A phenylalanine on one strand was the landmark of this site on a DUF1579 domain-containing protein from an unclassified Caulobacter. The binder was a helical miniprotein of 79 residues. All structures and changes in binding described here were computed, and none was measured.

Target: MSHAPSTAAALTGVWNGRYSYDGPYAPGDFVAVLFETGGHVGGTTHEPDWTGTTADRLLYATLEGARQGCDVRFAKTYDGSGGQTHTVRYQGELSPCGTEIEGAWAVPGVCTGRFLMIRPAGKAVAVEREAVEAV

Starting binder: SREEEREEIFLRTLGLGAGASLDEKRELMKELLEELKEQYAGQSPEVEKITDDDIDEQMAEIKKLEKRRKKRKKKKAAA

This is the structural model for those sequences.
Amino acid sequence: MSHAPSTAAALTGVWNGRYSYDGPYAPGDFVAVLFETGGHVGGTTHEPDWTGTTADRLLYATLEGARQGCDVRFAKTYDGSGGQTHTVRYQGELSPCGTEIEGAWAVPGVCTGRFLMIRPAGKAVAVEREAVEAV
Amino acid sequence: SREEEREEIFLRTLGLGAGASLDEKRELMKELLEELKEQYAGQSPEVEKITDDDIDEQMAEIKKLEKRRKKRKKKKAAA
Repeated sequence: MSHAPSTAAALTGVWNGRYSYDGPYAPGDFVAVLFETGGHVGGTTHEPDWTGTTADRLLYATLEGARQGCDVRFAKTYDGSGGQTHTVRYQGELSPCGTEIEGAWAVPGVCTGRFLMIRPAGKAVAVEREAVEAV
Repeated sequence: SREEEREEIFLRTLGLGAGASLDEKRELMKELLEELKEQYAGQSPEVEKITDDDIDEQMAEIKKLEKRRKKRKKKKAAA
């Protein structure tokens, strides 16, 4: 008999993200809006169209996946915007405070990299601002 | 550092960079939320829990970080 995992806040909400490559390419920035129901994760993303020269164009993708405890996995599938239709597999961990998802992404056989998704701490806990952090 | 990485991600929302207005950043987040609600209308009550309050939380963090970065630039101008 499994217990419901002791979880930080559900993933439902607005997230800001960045992905980087294991190669010499510039990182991408994106916004995701996620929802989570019964361990299922769904959502959508927008990001700048890195394939075109038009400043106003965005790429749109959908997210479908799951979360078990701190383990978050999803497929991000572009919808044809900017000519992109591929699927990127993401796998990461939700931080104990629930404000970060960090991990790796892959387009199998093509490229790989890292990602970080973040959201505010809510009613922000006053973090001790340590004035001295020696290198 | 992770703190610097988080700050940069918030300030560059959707690749708009630190120069984009708060209103522009807010509108892009609202557009994405509206698209999600259209896509999942009637399919998941959890989607309806995402509201302008979630966007306002993001905007408050961005505004705080922009003020902090401006103060740092003023201190460097004398060098």

The starting binder surrounded the target's Phe35 with its second and third helices and the loop between them, while its first helix lay across the target's Leu116 and Ile118, near Glu100. Each candidate was made from the incumbent, the best design so far, and compared with it.

R6A with M29N was predicted to be severely damaging, and the complex could not be modelled reliably. The binder's Arg6 had formed a salt bridge with the target's Glu100 and hydrogen bonds to the backbone of Thr99 and Arg119, which an alanine side chain cannot do. Its Met29 had only grazed the target, but the two effects could not be separated.

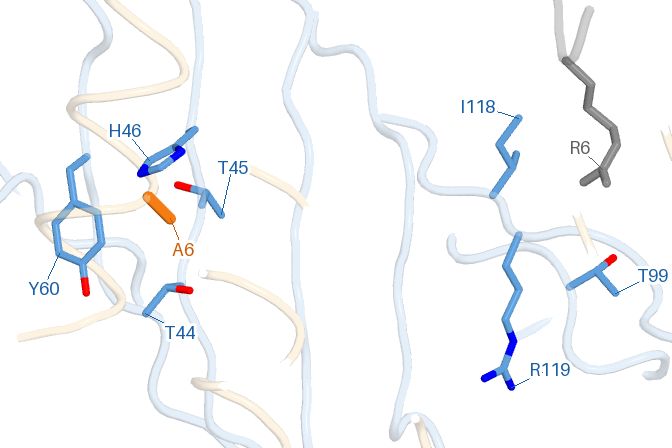
R6A laid onto the earlier pose near target Thr99, Ile118 and Arg119, with the old side chain gray, the new one orange and target residues blue. In every panel, a dashed line is a polar contact in that particular model; the description keeps to bonds found in a majority of the models.

L14P was predicted to bind far more weakly, also leaving the placement uncertain. The binder's Leu14, in the loop after the first helix, had rested against the target's Val31 and His46. Proline restricts the backbone, but no dependable structure showed whether that mattered.

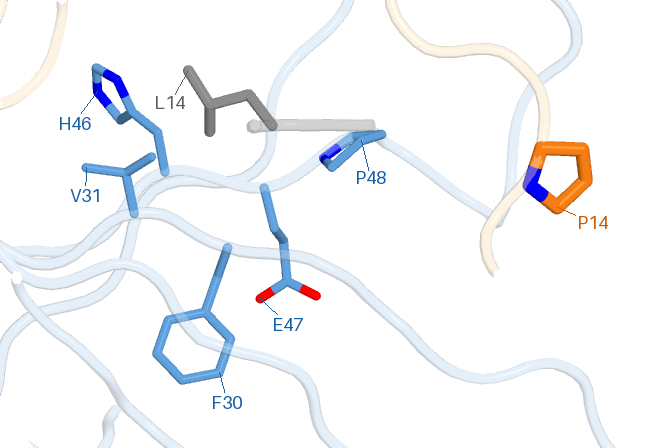
L14P laid onto the earlier pose, beside target Val31, His46 and Pro48.

L14P together with V47A was predicted to be advantageous, and became the incumbent. The binder's Pro14 kept the leucine's partners, and Ala47, in the third helix, still touched the target's Phe35. Shrinking residue 47 apparently made the proline acceptable, though the contacts did not reveal how, and V47A was never tried alone.

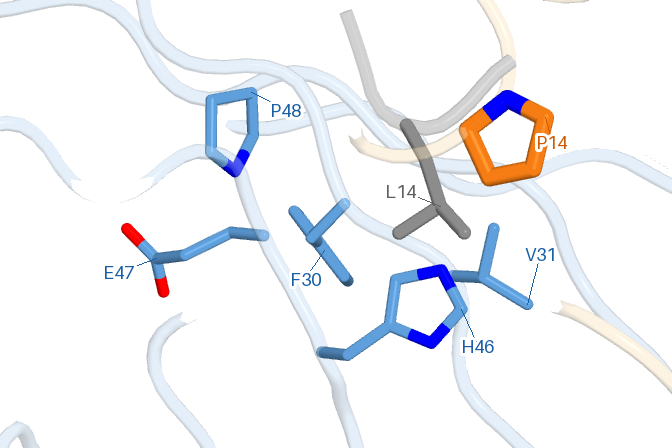
L14P with target Phe30, Val31, His46, Glu47 and Pro48.

The candidate carrying R2L and P14K was predicted to be very damaging, with no trustworthy binding mode. Leucine could not reproduce the salt bridges from the binder's Arg2 to the target's Glu100 and Glu102, while lysine put a flexible, charged chain beside the target's Val31. Either substitution could have been responsible.

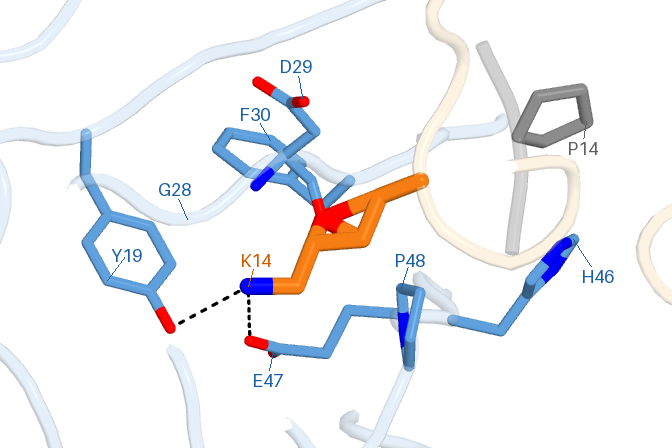
P14K near target Asp29, Phe30, His46 and Pro48.

L36F was predicted to bind more tightly and was carried forward. In the binder's second helix, phenylalanine met the same target residues as leucine had: Val33, Phe35, Gly43 and Thr44. The broad ring probably covered this patch better, since glycine leaves room above a strand. The binder's neighboring Tyr40 also gained a hydrogen bond to the backbone of target Gly43.

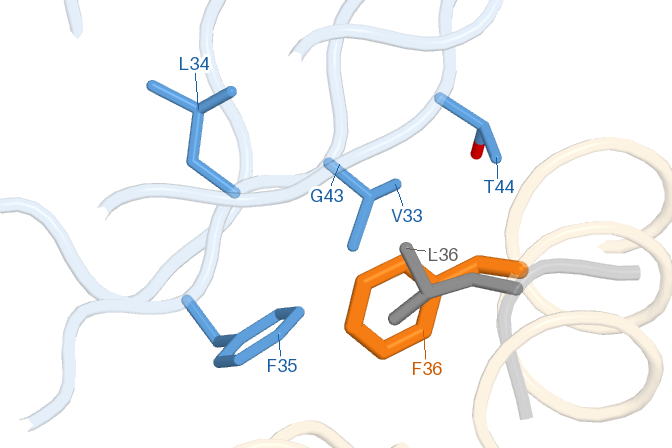
L36F among target Val33, Leu34, Phe35, Gly43 and Thr44.

Y40F with Q58H was predicted to be tolerated, with no clear gain, so the incumbent stayed. Without its hydroxyl, binder residue 40 lost hydrogen bonds to the target's Gly43 and Glu64, but its ring stayed against Phe35. Histidine in the fourth helix preserved glutamine's hydrogen bonds to the target's Val14 backbone and Asn16, and additionally reached Trp15 and Arg119.

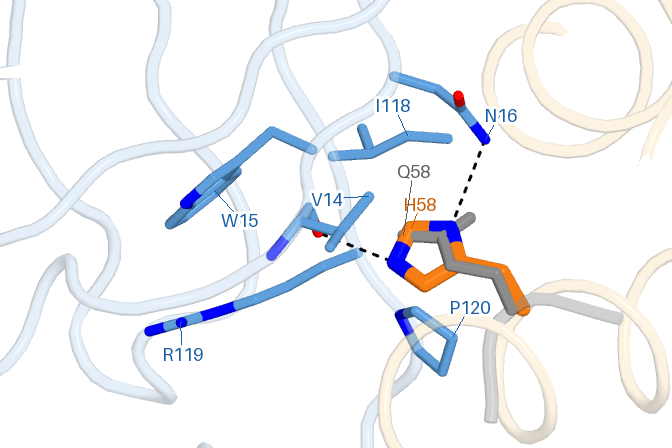
Q58H with target Val14, Trp15, Asn16, Arg119 and Pro120.

For L33Y, the prediction was much weaker binding. The binder's Leu33 had merely brushed the target's Val33, and tyrosine found no consistent partner. So small a loss hardly explained the result; the larger ring may have disturbed the binder's own packing.

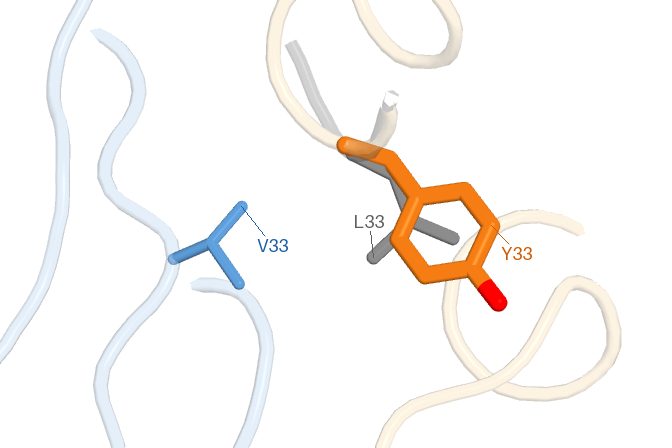
L33Y beside target Val33.

R6S with I9L was predicted to be highly damaging. The binder's Ile9 had lain across the target's Asn16, Gly17, Arg18, Leu116 and Ile118, whereas leucine made no lasting contact. Serine gave up the arginine's bonds, the binder shifted, and its Arg2 also left the target's Glu100. The first helix seemed to have lost its footing.

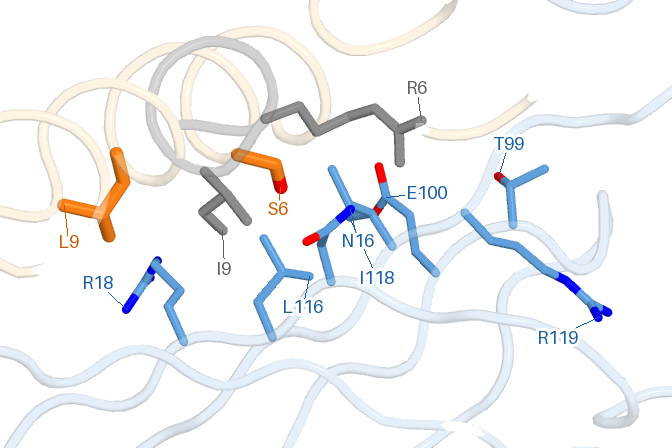
R6S and I9L near target Asn16, Arg18, Glu100, Leu116 and Ile118.

Combining R6L and P14T was predicted to weaken binding greatly, and no credible arrangement emerged. Leucine lacked the charge to pair with the target's Glu100. Threonine replaced a proline that in this incumbent touched the target's Asp29, Phe30, Val31, Glu47 and Pro48, so both substitutions had something to lose.

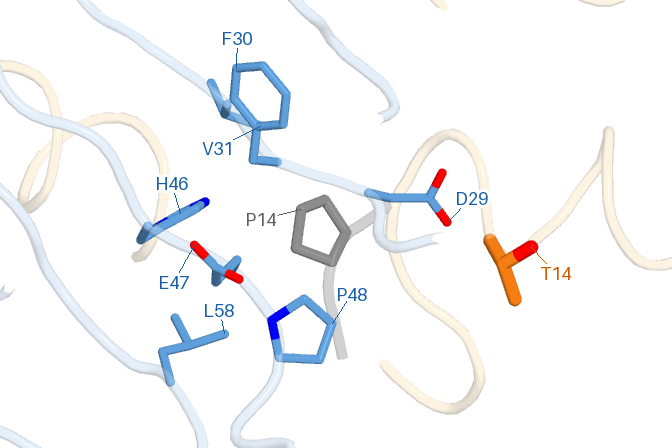
P14T laid onto the earlier pose, near target Asp29, Phe30, Val31 and Pro48.

F10D was predicted to be severely damaging. The binder's Phe10 had covered the target's Ile118, Arg119 and Pro120, but aspartate only skimmed Arg18 in a displaced complex. A short, charged side chain was probably a poor cover for the nonpolar isoleucine and proline.

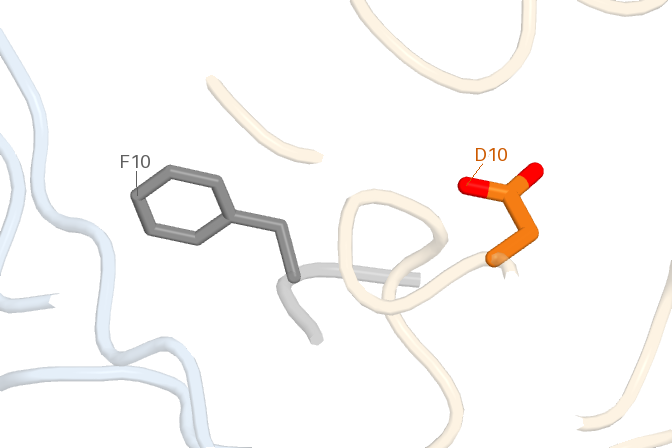
F10D, with the old binder laid onto the new pose and no target residue close enough to draw.

The candidate with R2M and E57S was predicted to bind far more weakly. Methionine held neither of Arg2's target partners, Glu100 and Leu116, and the binder's Glu5 and Arg6 lost contacts too. Ser57, in the fourth helix, still touched the target's Lys123 but no longer Gly122. The losses pointed toward R2M, without isolating it.

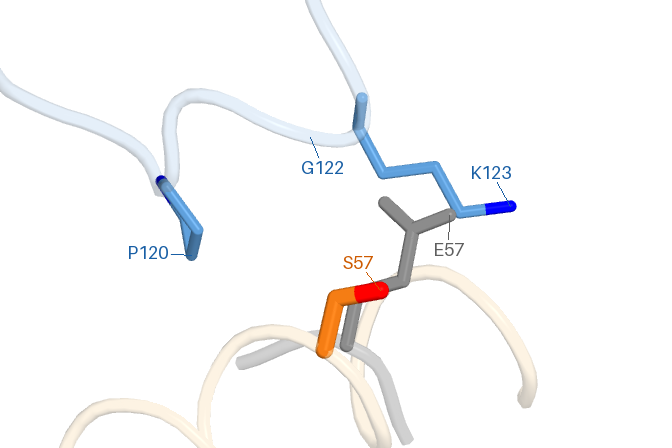
E57S near target Pro120, Gly122 and Lys123.

R6N with I9M was predicted to be damaging. Asparagine made a hydrogen bond to the target's Glu100 in place of the salt bridge, and methionine retained Ile9's partners except Asn16. This partial mimicry may explain why the setback was smaller than with R6S and I9L.

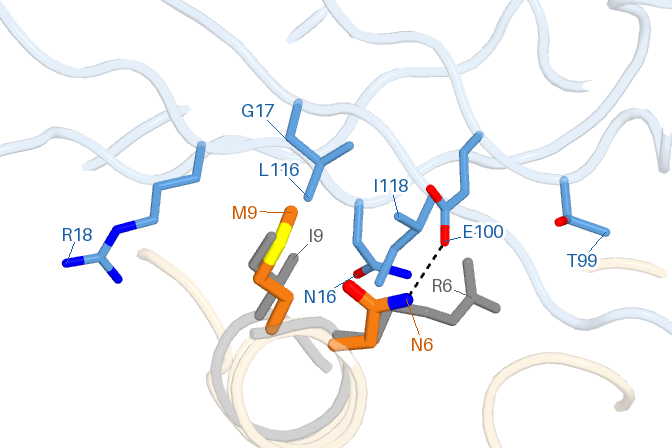
R6N and I9M with target Gly17, Arg18, Glu100, Leu116 and Ile118.

Y40F paired with E61F was predicted to bind more tightly, making it the new incumbent. The binder's Phe40 again gave up the tyrosine's hydrogen bonds, and now lay over the target's Gly42 as well as Phe35 and Gly43. Phe61, in the fourth helix, replaced a charged side chain against the target's Pro120, a natural partner for an aromatic ring. That could have driven the gain, but neither substitution was tested alone.

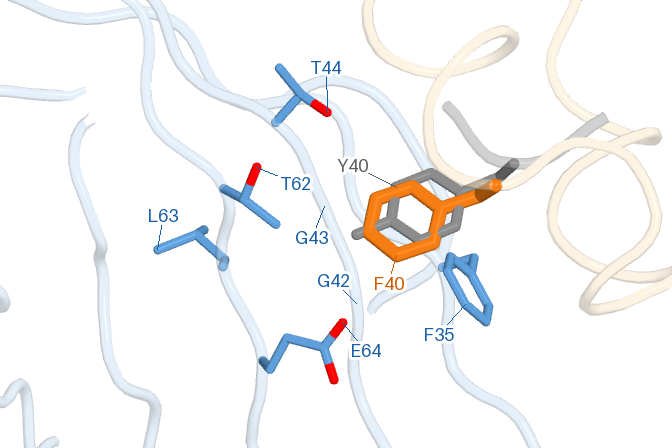
Y40F with target Phe35, Gly42, Gly43 and Glu64.

R6T was predicted to be very damaging. Threonine still touched the target's Ile118 but lost the Glu100 salt bridge and the hydrogen bond to the Arg119 backbone. The binder's Arg2 and Glu5 also came away from the target's Leu116. As a lone substitution, this was the clearest evidence that arginine's reach and charge helped secure the first helix.

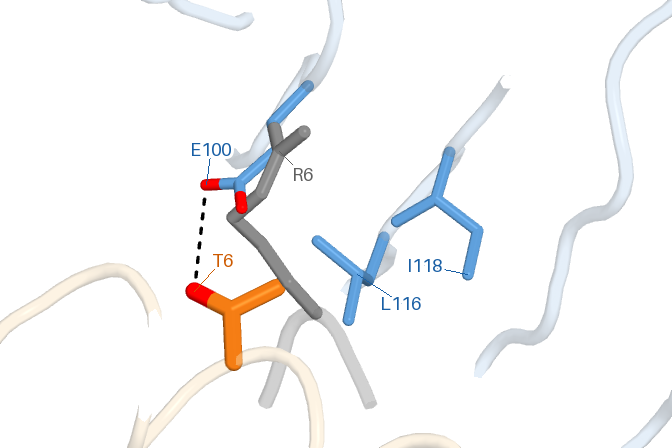
R6T, with the old binder laid onto the new pose, near target Glu100, Leu116 and Ile118.

Much weaker binding was predicted for E8Q with S44L. Binder residue 8 stayed at the fringe of the target's Arg18, though now without a complementary charge. Leu44 kept the contact with the target's Phe35 but lost serine's hydrogen bond to Thr37. An earlier improvement had also lost that bond, so bulk in the loop or the missing charge may have mattered more.

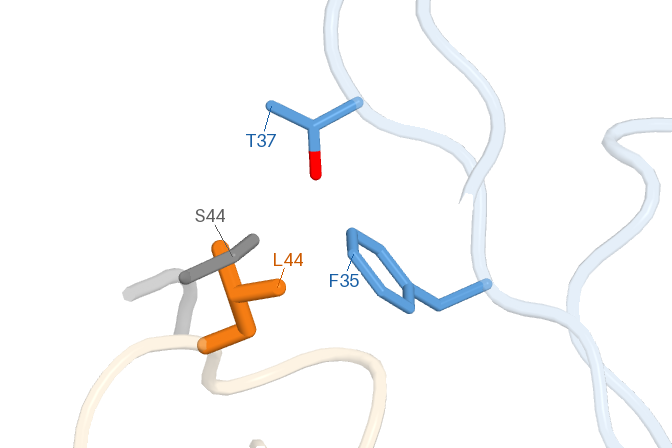
S44L beside target Phe35 and Thr37.

I9D with L28E was predicted to bind more weakly. Aspartate abandoned the isoleucine's patch around the target's Leu116 and Ile118, while the binder's Glu28 still touched the target's Leu58. Both put charge against nonpolar surface. The binder shifted and its Arg2 lost its salt bridges, though new backbone hydrogen bonds to the target's Arg18 may have compensated in part.

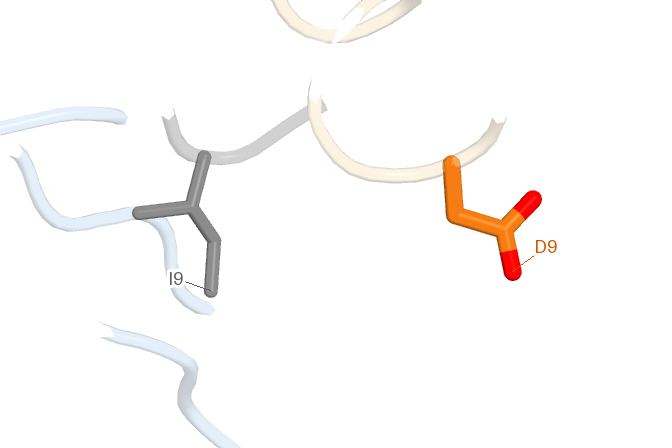
I9D, with the old binder laid onto the new pose and no target residue near enough to show.

The best design overall carried L14P, L36F, Y40F, V47A and E61F. It was predicted to bind far more tightly than the starting binder, with a confidently modelled interface.

Final binder: SREEEREEIFLRTPGLGAGASLDEKRELMKELLEEFKEQFAGQSPEAEKITDDDIDEQMAFIKKLEKRRKKRKKKKAAA

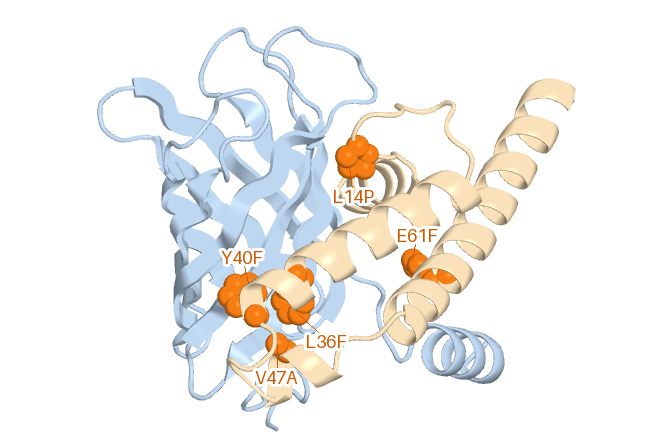
The final complex, with the target pale blue, the binder pale orange and side chains that differ from the start as orange spheres.

The predictions favored aromatic cover around the target's Phe35 and adjacent glycines: phenylalanine at binder position 36, and a ring at 40 whose hydroxyl appeared dispensable. On the first helix they favored arginine at 6, and probably at 2, facing the target's Glu100, with isoleucine at 9 and phenylalanine at 10 over the surface around Ile118. Phenylalanine at 61 appeared to suit the target's Pro120, and position 58 accommodated hydrogen bonding from either glutamine or histidine. Proline at 14 was favored only alongside alanine at 47. The changes to avoid, by these predictions, were neutral replacements for the two arginines, acidic residues on the nonpolar patches, tyrosine at 33 and, less certainly, a bulky side chain at 44.